The target is a phage tail assembly chaperone protein from Hyphomicrobiales, possibly a single domain of it: MSNKFGSLVADVAKPFRVELIDPTTEDVIRDKAGRAAYIDVWAADSDQARQYGKQKRKELNLRIKQSRNGKVEPDDAFEANIAMCAVITADWYLVDRLSREPIDVPCTPENAADLYSPSGMSWIFVQVWSEANNAANFLQKPPTTSPATPKLSSDLLPK

The starting binder is a nanobody: EVQLVESGGGLVQAGGFLRLSCELRGSKYKYPAIAWFRQAPGKEREFVAGMLLYTEYGEFVKGRFTISRDNAKSTVYLQMSSLKPEDTAIYFCARNPESYYLRDPGDYDYWGRGTQVTVSS

The two are predicted to dock like this:
């Protein structure tokens, strides 16, 4: 699919895979077979995030229209970010840090919000939200420099 | 082993400037909250500034202190300006890998030894 701005445009339709890091060991959390635990997340400025943001603005405007004096309490910023992060969570493979057994909880917005709640689980939210807000994760990377540029034939001297 | 090494403290006149440094050693973890706290004699530790996904400041230092990070050096800085005698304290940096709440010293698992800042009148 071509676009007129080329590589300046992020591919926000594809989620980025966040491999979950155990903060106590600083290593990726793995099951007994060595498979990494991960959460797949769309960019914080993805279409999924923008649709959710539009819906929340609609809801706030309706609450204002329905209030008797035009005043409503805004959502707590952390709560709003957790809710957004849950909406942009596409899939996961969770692993218990200690037993190394898979955690078979379906990836739904409700379960993701529970996982990201600040009551002792916020370290997962920090990892996922940090990567969702990192635009570099959603841009096409430049080609890696290949092994040293092949030398031109250097024998320009006839025998 | 994780270590936090503060430097840059000292004696300075009121209205002066200092820059504190906190180097994080022995850790490859890339998501820790890093904060500065201070403790004056006979007082509890007080939150000064912290950073994780965003920056927060304690009310008594707002507008005078700036926290920043140099990821290439694994170092967090506290730039202090318009120093007052009330800023005299031992300044500690601390690390929290598990929470995005910055202000509570009980949430931090690694602490530096502290660096003394003394502001004379």
């Amino acid at each position: 699919m071509s676009n007129k701005f080329g590589s300046l445009v992020a591919d926000v339709a594809k989620p980025f895979r966040v491999e979950l890091i155990d903060p106590t060991t600083e290593d990726v959390i793995r099951d007994k077979a060595g498979r990494a635990a991960y959460i797949d997340v769309w960019a914080a400025d993805s279409d999924q995030a923008r649709q959710y943001g539009k819906q929340k603005r609609k809801e706030l405007n309706l609450r204002i229209k329905q209030s008797r004096n035009g005043k409503v309490e805004p959502d707590d910023a952390f709560e709003a970010n957790i809710a957004m992060c849950a909406v942009i969570t596409a899939d996961w493979y969770l692993v218990d840090r200690l037993s190394r057994e898979p955690i078979d909880v379906p990836c739904t917005p409700e379960n993701a919000a529970d996982l990201y709640s600040p009551s002792g689980m916020s370290w997962i939210f920090v990892q996922v939200w940090s990567e969702a807000n990192n635009a570099a994760n959603f841009l096409q990377k430049p080609p890696t420099t290949s092994p040293a540029t092949p030398k031109l034939s250097s024998d320009l001297l006839p025998k | 082993e994780v270590q936090l090494v503060e430097s840059g403290g000292g004696l300075v006149q009121a209205g002066g400037f200092l820059r504190l440094s906190c180097e994080l050693r022995g850790s490859k973890y890339k998501y820790p909250a890093i904060a500065w706290f201070r403790q004056a004699p006979g007082k509890e530790r007080e939150f000064v500034a912290g950073m994780l996904l965003y920056t927060e400041y304690g009310e008594f230092v707002k507008g005078r202190f700036t926290i920043s990070r140099d990821n290439a050096k694994s170092t967090v800085y506290l730039q202090m300006s318009s120093l007052k005698p009330e800023d005299t304290a031992i300044y500690f940096c601390a690390r929290n890998p598990e929470s995005y709440y910055l202000r509570d010293p009980g949430d931090y698992d690694y602490w530096g030894r502290g660096t003394q800042v003394t502001v004379s009148s």

The site combines a helical surface of the target, including Phe78 and much of the stretch from Ser122 to Glu131, with the loop residues Ile21, Pro23, Glu26, Asp27 and Pro118. All three of the nanobody's binding loops, CDR1, CDR2 and CDR3, reach it. Residues are numbered sequentially along each chain, not by an antibody scheme. Every structure and binding outcome here is computed, not measured. Each trial alters the working design, the best nanobody so far, and is compared with it.

Q: Trial 1 puts leucine in place of Glu98 in CDR3. The glutamate rests against the target's Pro23, and its backbone hydrogen-bonds to the target's Ser122. What happens?

A: Predicted affinity rises, and Leu98 enters the working design. Both contacts persist, so the likely gain is in their chemistry: a hydrocarbon side chain suits the nonpolar proline ring better than a charged one.

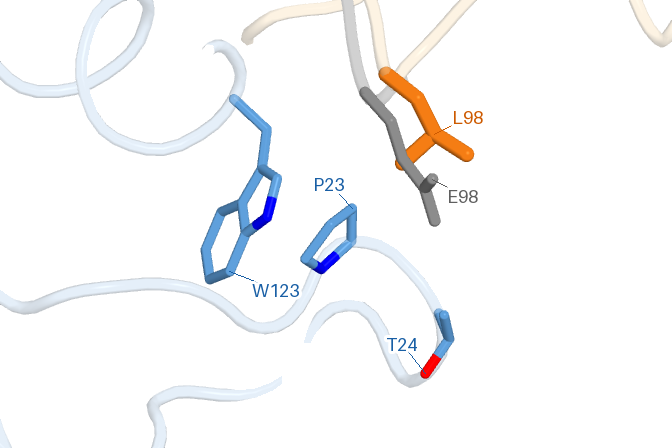
Leucine in place of Glu98 near Pro23, Thr24 and Trp123, with the old side chain gray, the new one orange and target residues blue. These views use one predicted model apiece and draw its polar contacts as dashes; only those that persist from model to model count as bonds in the text.

Q: Trial 2 puts alanine in place of Tyr31 in CDR1 and arginine in place of Tyr101 in CDR3. Tyr31 lies against the target's Gln127, Ser130 and Glu131, hydrogen-bonding to the last, while Tyr101 only grazes its Phe78. How does the pair fare?

A: It is predicted to bind far worse and is dropped. No reliable binding arrangement emerges. Losing the well-connected Tyr31 is a plausible cause, but the arginine may share the blame.

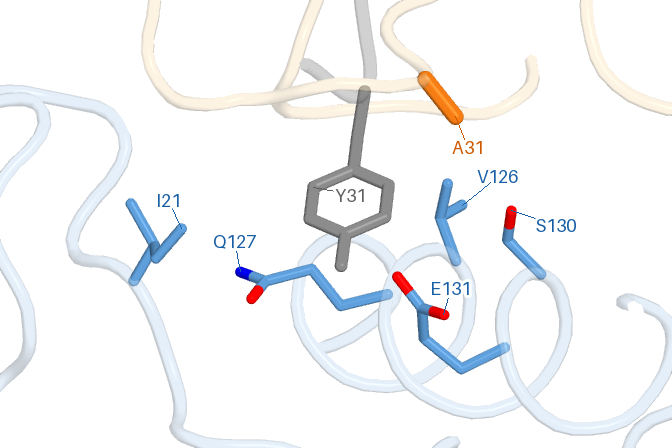
Alanine in place of Tyr31, with the target's Gln127, Ser130 and Glu131.

Q: In trial 3, phenylalanine stands in place of Tyr100, a CDR3 residue touching the target's Phe78, Ser122, Phe125 and Val126. What does removing the hydroxyl do?

A: Predicted affinity is essentially unchanged, so tyrosine stays. Phenylalanine trades the target's Phe125 for Pro118, while the binder's Tyr31 gains packing on Val126 and loses it on Glu131. The hydroxyl at 100 appears dispensable.

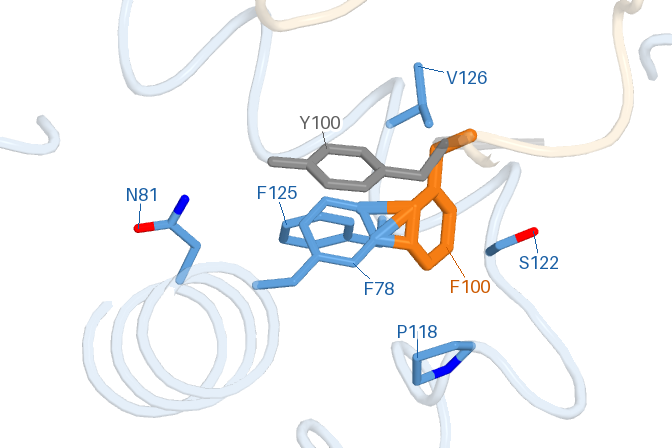
Phenylalanine in place of Tyr100, with the target's Phe78, Pro118, Ser122, Phe125 and Val126.

Q: Trial 4 offers that same patch a larger ring, tryptophan in place of Tyr100. What follows?

A: The variant is predicted to bind about as well and is not adopted. Tryptophan meets the target's Phe78, Ile82, Pro118 and Ser122, hydrogen-bonding to the serine, but leaves Phe125 and Val126. The binder's Tyr31 changes partners as in trial 3. Gains and losses seem to cancel.

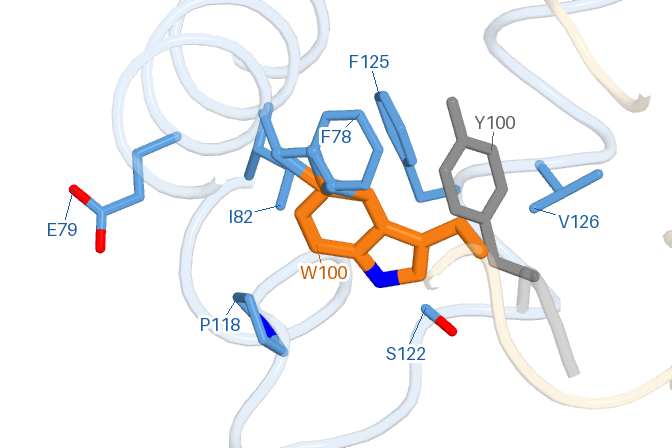
Tryptophan in place of Tyr100, with the target's Phe78, Ile82, Pro118 and Ser122.

Q: Trial 5 puts histidine in place of Tyr29 in CDR1. This tyrosine nestles against the target's Ile21, Pro23 and Glu26, with a backbone hydrogen bond to Glu26 and another hydrogen bond to Gln127. What is the effect?

A: Predicted affinity falls sharply, and Tyr29 stays. The complex cannot be modelled with confidence. Tyrosine bridges the target's loop and helix, which a shorter, more polar ring probably cannot do.

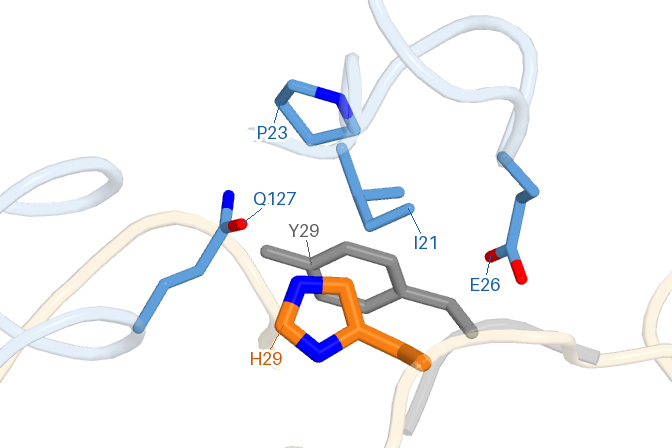
Histidine in place of Tyr29, with the target's Ile21, Pro23, Glu26 and Gln127.

Q: Trial 6 combines arginine in place of Ser27, which hydrogen-bonds from CDR1 to the target's Glu26, with glycine in place of Tyr100, which covers the patch around the target's Phe78. What results?

A: The combination is expected to reduce affinity greatly and is discarded. Its placement on the target is uncertain. Glycine offers the patch no side chain, and arginine may be too long for serine's role; either could be responsible.

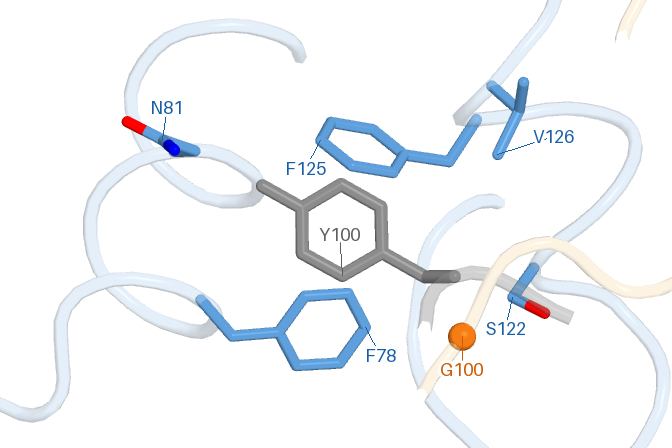
Glycine in place of Tyr100, laid onto the working design's pose, with the target's Phe78, Ser122, Phe125 and Val126.

Q: Trial 7 puts glutamate in place of Leu53, a CDR2 residue leaning on the target's Trp129 and Ser130. How does a charge fare here?

A: This variant is predicted to bind worse and is set aside. Glutamate touches the target's Trp129 and hydrogen-bonds to it, but the Ser130 contact goes and the nanobody shifts. One hydrogen bond probably cannot repay the cost of bringing a charge onto a largely nonpolar surface.

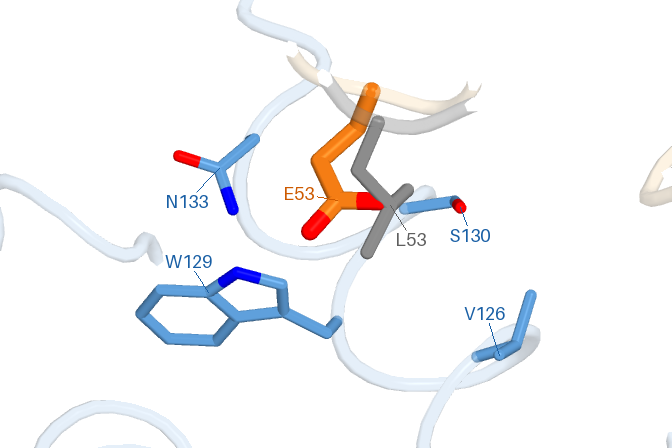
Glutamate in place of Leu53, with the target's Val126, Trp129 and Ser130.

Q: Trial 8 tests tryptophan in place of Tyr31, the residue against the target's Gln127, Ser130 and Glu131. What does this exchange of rings do?

A: Predicted affinity falls, so tyrosine remains. There is no trustworthy model of the new contacts. Tryptophan, like the earlier alanine, lacks tyrosine's shape and hydroxyl, which may both matter for meeting the target's Glu131.

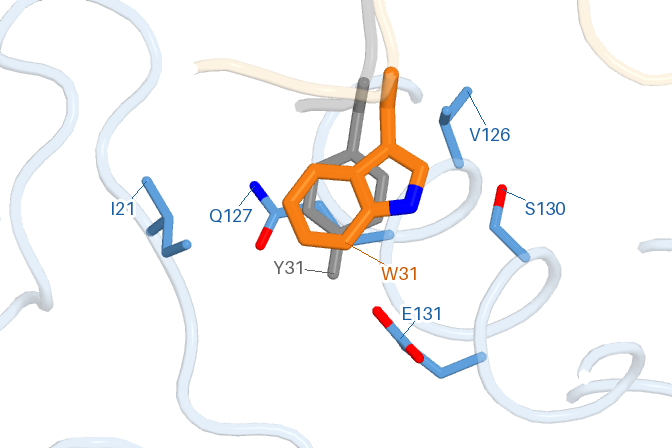
Tryptophan in place of Tyr31, with the target's Gln127, Ser130 and Glu131.

Q: Trial 9 places asparagine in place of Ser27 and arginine in place of Lys30, both in CDR1. The serine hydrogen-bonds to the target's Glu26, and the lysine forms a salt bridge with its Glu131. What comes of them?

A: Together they are expected to reduce affinity severely, and neither is kept. No dependable complex is found. Polarity and charge are preserved, so side-chain geometry may be the trouble, though at which position is unclear.

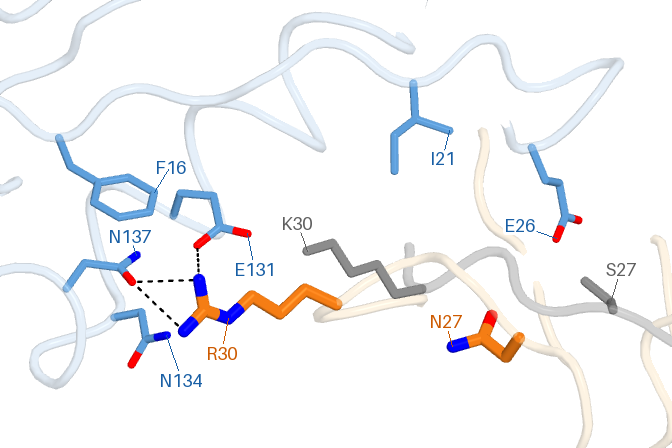
Asparagine in place of Ser27 and arginine in place of Lys30, with the target's Glu26 and Glu131.

Q: Trial 10 puts phenylalanine in place of Leu53 and leucine in place of Tyr100. Leu53 touches the target's Trp129 and Ser130, and Tyr100 its Phe78, Ser122, Phe125 and Val126. What happens?

A: Predicted affinity rises greatly, and both join the working design. Phe53 contacts the target's Phe78, Phe125, Val126 and Trp129, while Leu100 keeps the tyrosine's partners. The two probably cover this hydrophobic surface more snugly, perhaps with the smaller leucine making room for the new ring. Neither is tested alone, so the credit belongs to the pair.

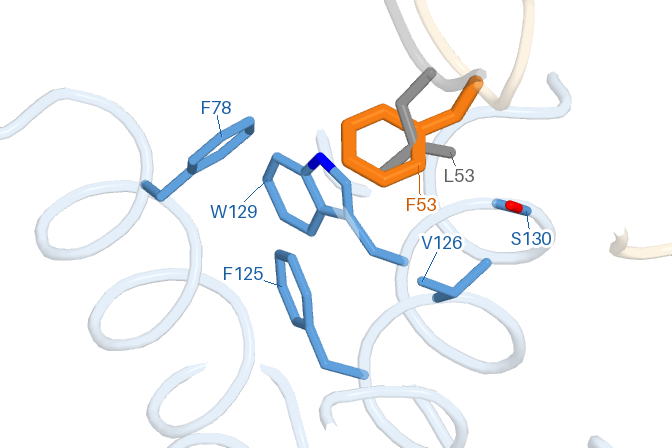
Phenylalanine in place of Leu53, with the target's Phe78, Phe125, Val126 and Trp129.

Q: Trial 11 puts aspartate in place of Leu98, which now sits against the target's Pro23 and Trp123. What is the result?

A: The substitution is expected to reduce affinity, and leucine stays. Aspartate touches the target's Trp123 and makes a backbone hydrogen bond to Ser122, but loses Pro23. As with the original glutamate, an acid seems poorly suited to these nonpolar rings.

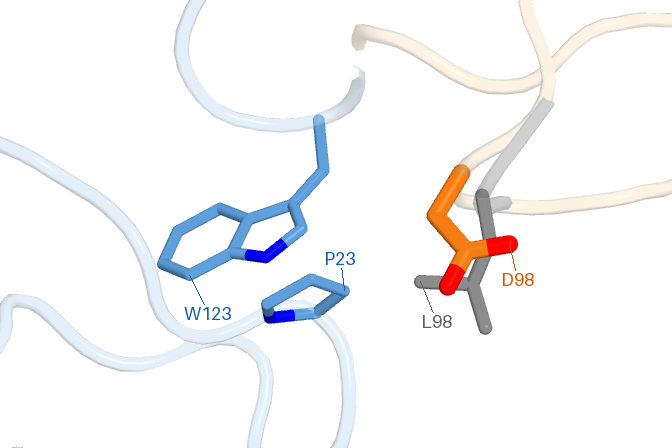
Aspartate in place of Leu98, with the target's Pro23 and Trp123.

Q: Trial 12 puts arginine in place of Tyr29, which spans the target's Ile21, Pro23, Glu26 and Gln127. How does a positive charge fare near that glutamate?

A: The variant is predicted to bind much worse and is rejected. It adopts no convincing position on the target. Any attraction to the acid apparently cannot replace tyrosine's combination of flat packing surface and hydrogen bonding.

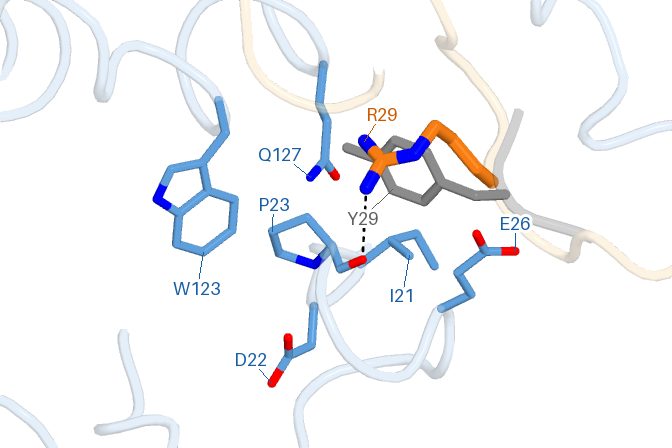
Arginine in place of Tyr29, with the target's Ile21, Pro23, Glu26 and Gln127.

Q: Trial 13 tries valine in place of Pro97, a CDR3 residue that just brushes the target's Pro23 and Trp123. What changes?

A: Valine is expected to enhance affinity and is carried forward. It settles against the target's Pro23, and the neighboring Leu98 gains a backbone-to-backbone hydrogen bond with the target's Trp123. Removing proline's constraint may let the loop seat more closely.

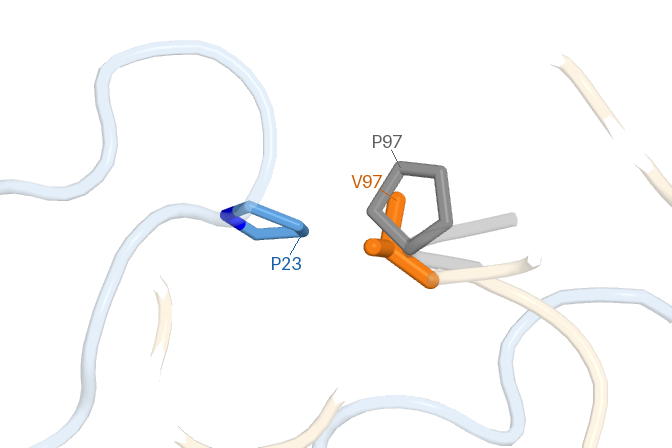
Valine in place of Pro97, with the target's Pro23.

Q: Trial 14 puts glutamine in place of Pro32, a CDR1 residue with no lasting contact with the target. What is the effect?

A: Predicted affinity falls steeply, so proline stays. Glutamine finds no stable partner either, and the nanobody shifts. Its Lys28 loses packing on the target's Glu26 and a salt bridge to Asp27, and its Phe53 leaves Phe125, although its Leu98 picks up Met121. This proline probably holds CDR1 in shape.

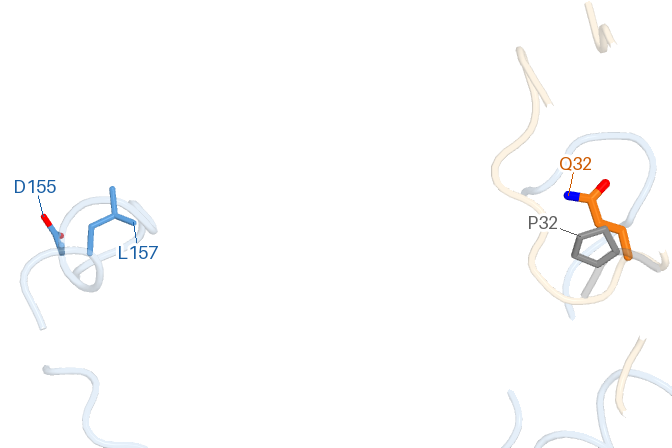
Glutamine in place of Pro32, with the target's Asp155 and Leu157.

Q: Trial 15 pairs tyrosine in place of Phe53 with phenylalanine in place of Leu98. Phe53 currently touches the target's Phe125, Val126 and Trp129; Leu98 touches its Pro23 and Trp123 and bonds to the latter's backbone. How do they fare?

A: Predicted affinity holds about level, and the working design stands. The nanobody shifts, Tyr53 keeps the target's Phe125 and Trp129, and Phe98 only skims Thr24, Ser122 and Trp123. These sparser contacts do not explain the even result.

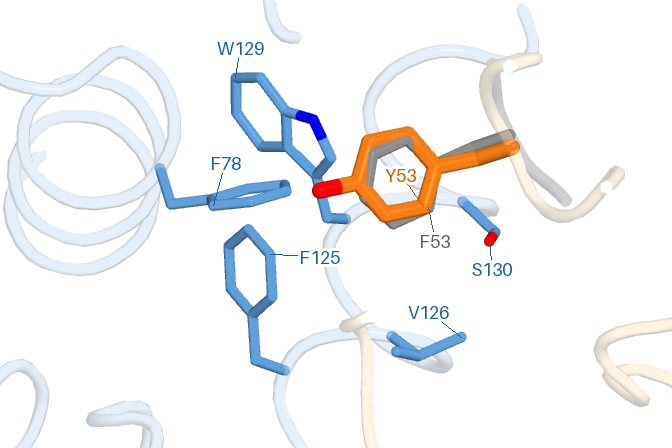
Tyrosine in place of Phe53, with the target's Phe125, Val126 and Trp129.

Q: Trial 16 repeats histidine in place of Tyr29, now alongside Phe53, Val97 and Leu100. The tyrosine still links the target's Ile21, Pro23 and Glu26 to Gln127. What happens in this setting?

A: Again the variant is predicted to bind far worse, and it is dropped. With no credible complex, it seems that the gains elsewhere cannot cover for this tyrosine.

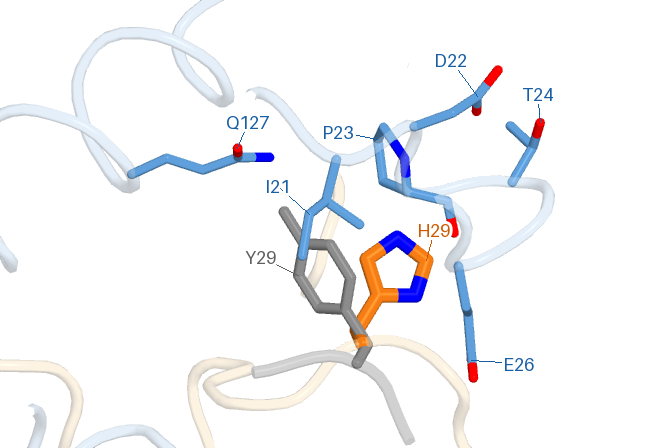
Histidine in place of Tyr29, laid onto the working design's pose, with the target's Ile21, Pro23, Glu26 and Gln127.

Q: Trial 17 puts isoleucine in place of Gly26, a CDR1 residue without a consistent partner on the target. What follows?

A: Predicted affinity falls, and glycine is retained. Isoleucine gains no lasting contact, while the binder's Phe53 loses the target's Val126. The link is unclear, but a branched side chain may restrict a backbone shape that glycine allows.

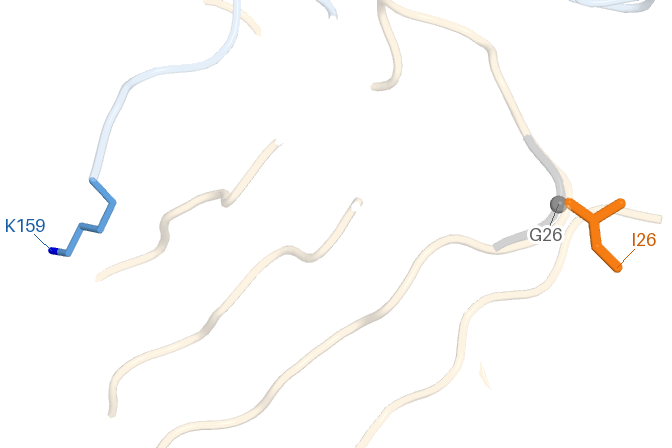
Isoleucine in place of Gly26, with the target's Lys159.

Q: Trial 18 puts aspartate in place of the binder's Ser27, which hydrogen-bonds to the target's Glu26. What does it do?

A: It is expected to reduce affinity drastically, and serine stays. The binding arrangement becomes uncertain. Aspartate would face another acid without serine's hydrogen-bond donor. Since the variants carrying arginine or asparagine here also fare badly, the small hydroxyl itself may matter beyond charge.

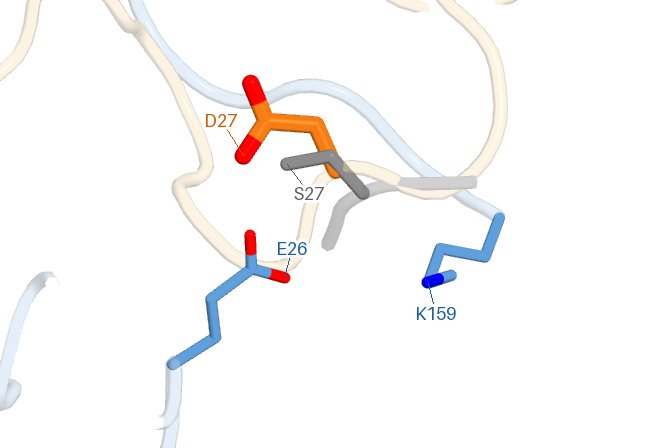
Aspartate in place of Ser27, laid onto the working design's pose, with the target's Glu26 and Lys159.

The best design overall comes from trial 13 and carries Phe53, Val97, Leu98 and Leu100. It is predicted to bind far better than the starting nanobody, with a confidently modelled interface: EVQLVESGGGLVQAGGFLRLSCELRGSKYKYPAIAWFRQAPGKEREFVAGMLFYTEYGEFVKGRFTISRDNAKSTVYLQMSSLKPEDTAIYFCARNVLSLYLRDPGDYDYWGRGTQVTVSS

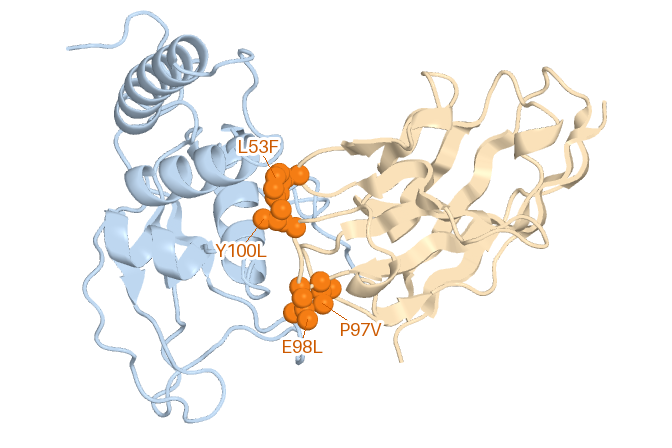
The whole final complex, with the target pale blue, the binder pale orange and side chains that differ from the start as orange spheres.

What does this target want from a binder? At its polar residues, the predictions favor the original CDR1: Ser27 bonding to the target's Glu26, Tyr29 bridging its loop and Gln127, and Tyr31 bonding to its Glu131. The binder's Lys28 and Arg95, though never varied, add salt bridges to the target's Asp27 and Glu26. The binder's Gly26 and Pro32 are worth keeping, probably for loop shape.

Elsewhere the predictions favor hydrophobic side chains: phenylalanine at 53 paired with leucine at 100 over the target's Phe78, Phe125, Val126 and Trp129, and valine at 97 with leucine at 98 against its Pro23 and Trp123. They argue against acids at binder positions 27, 53 and 98 and against replacing either of the tyrosines at 29 and 31, and they show no reward for a larger ring at 100.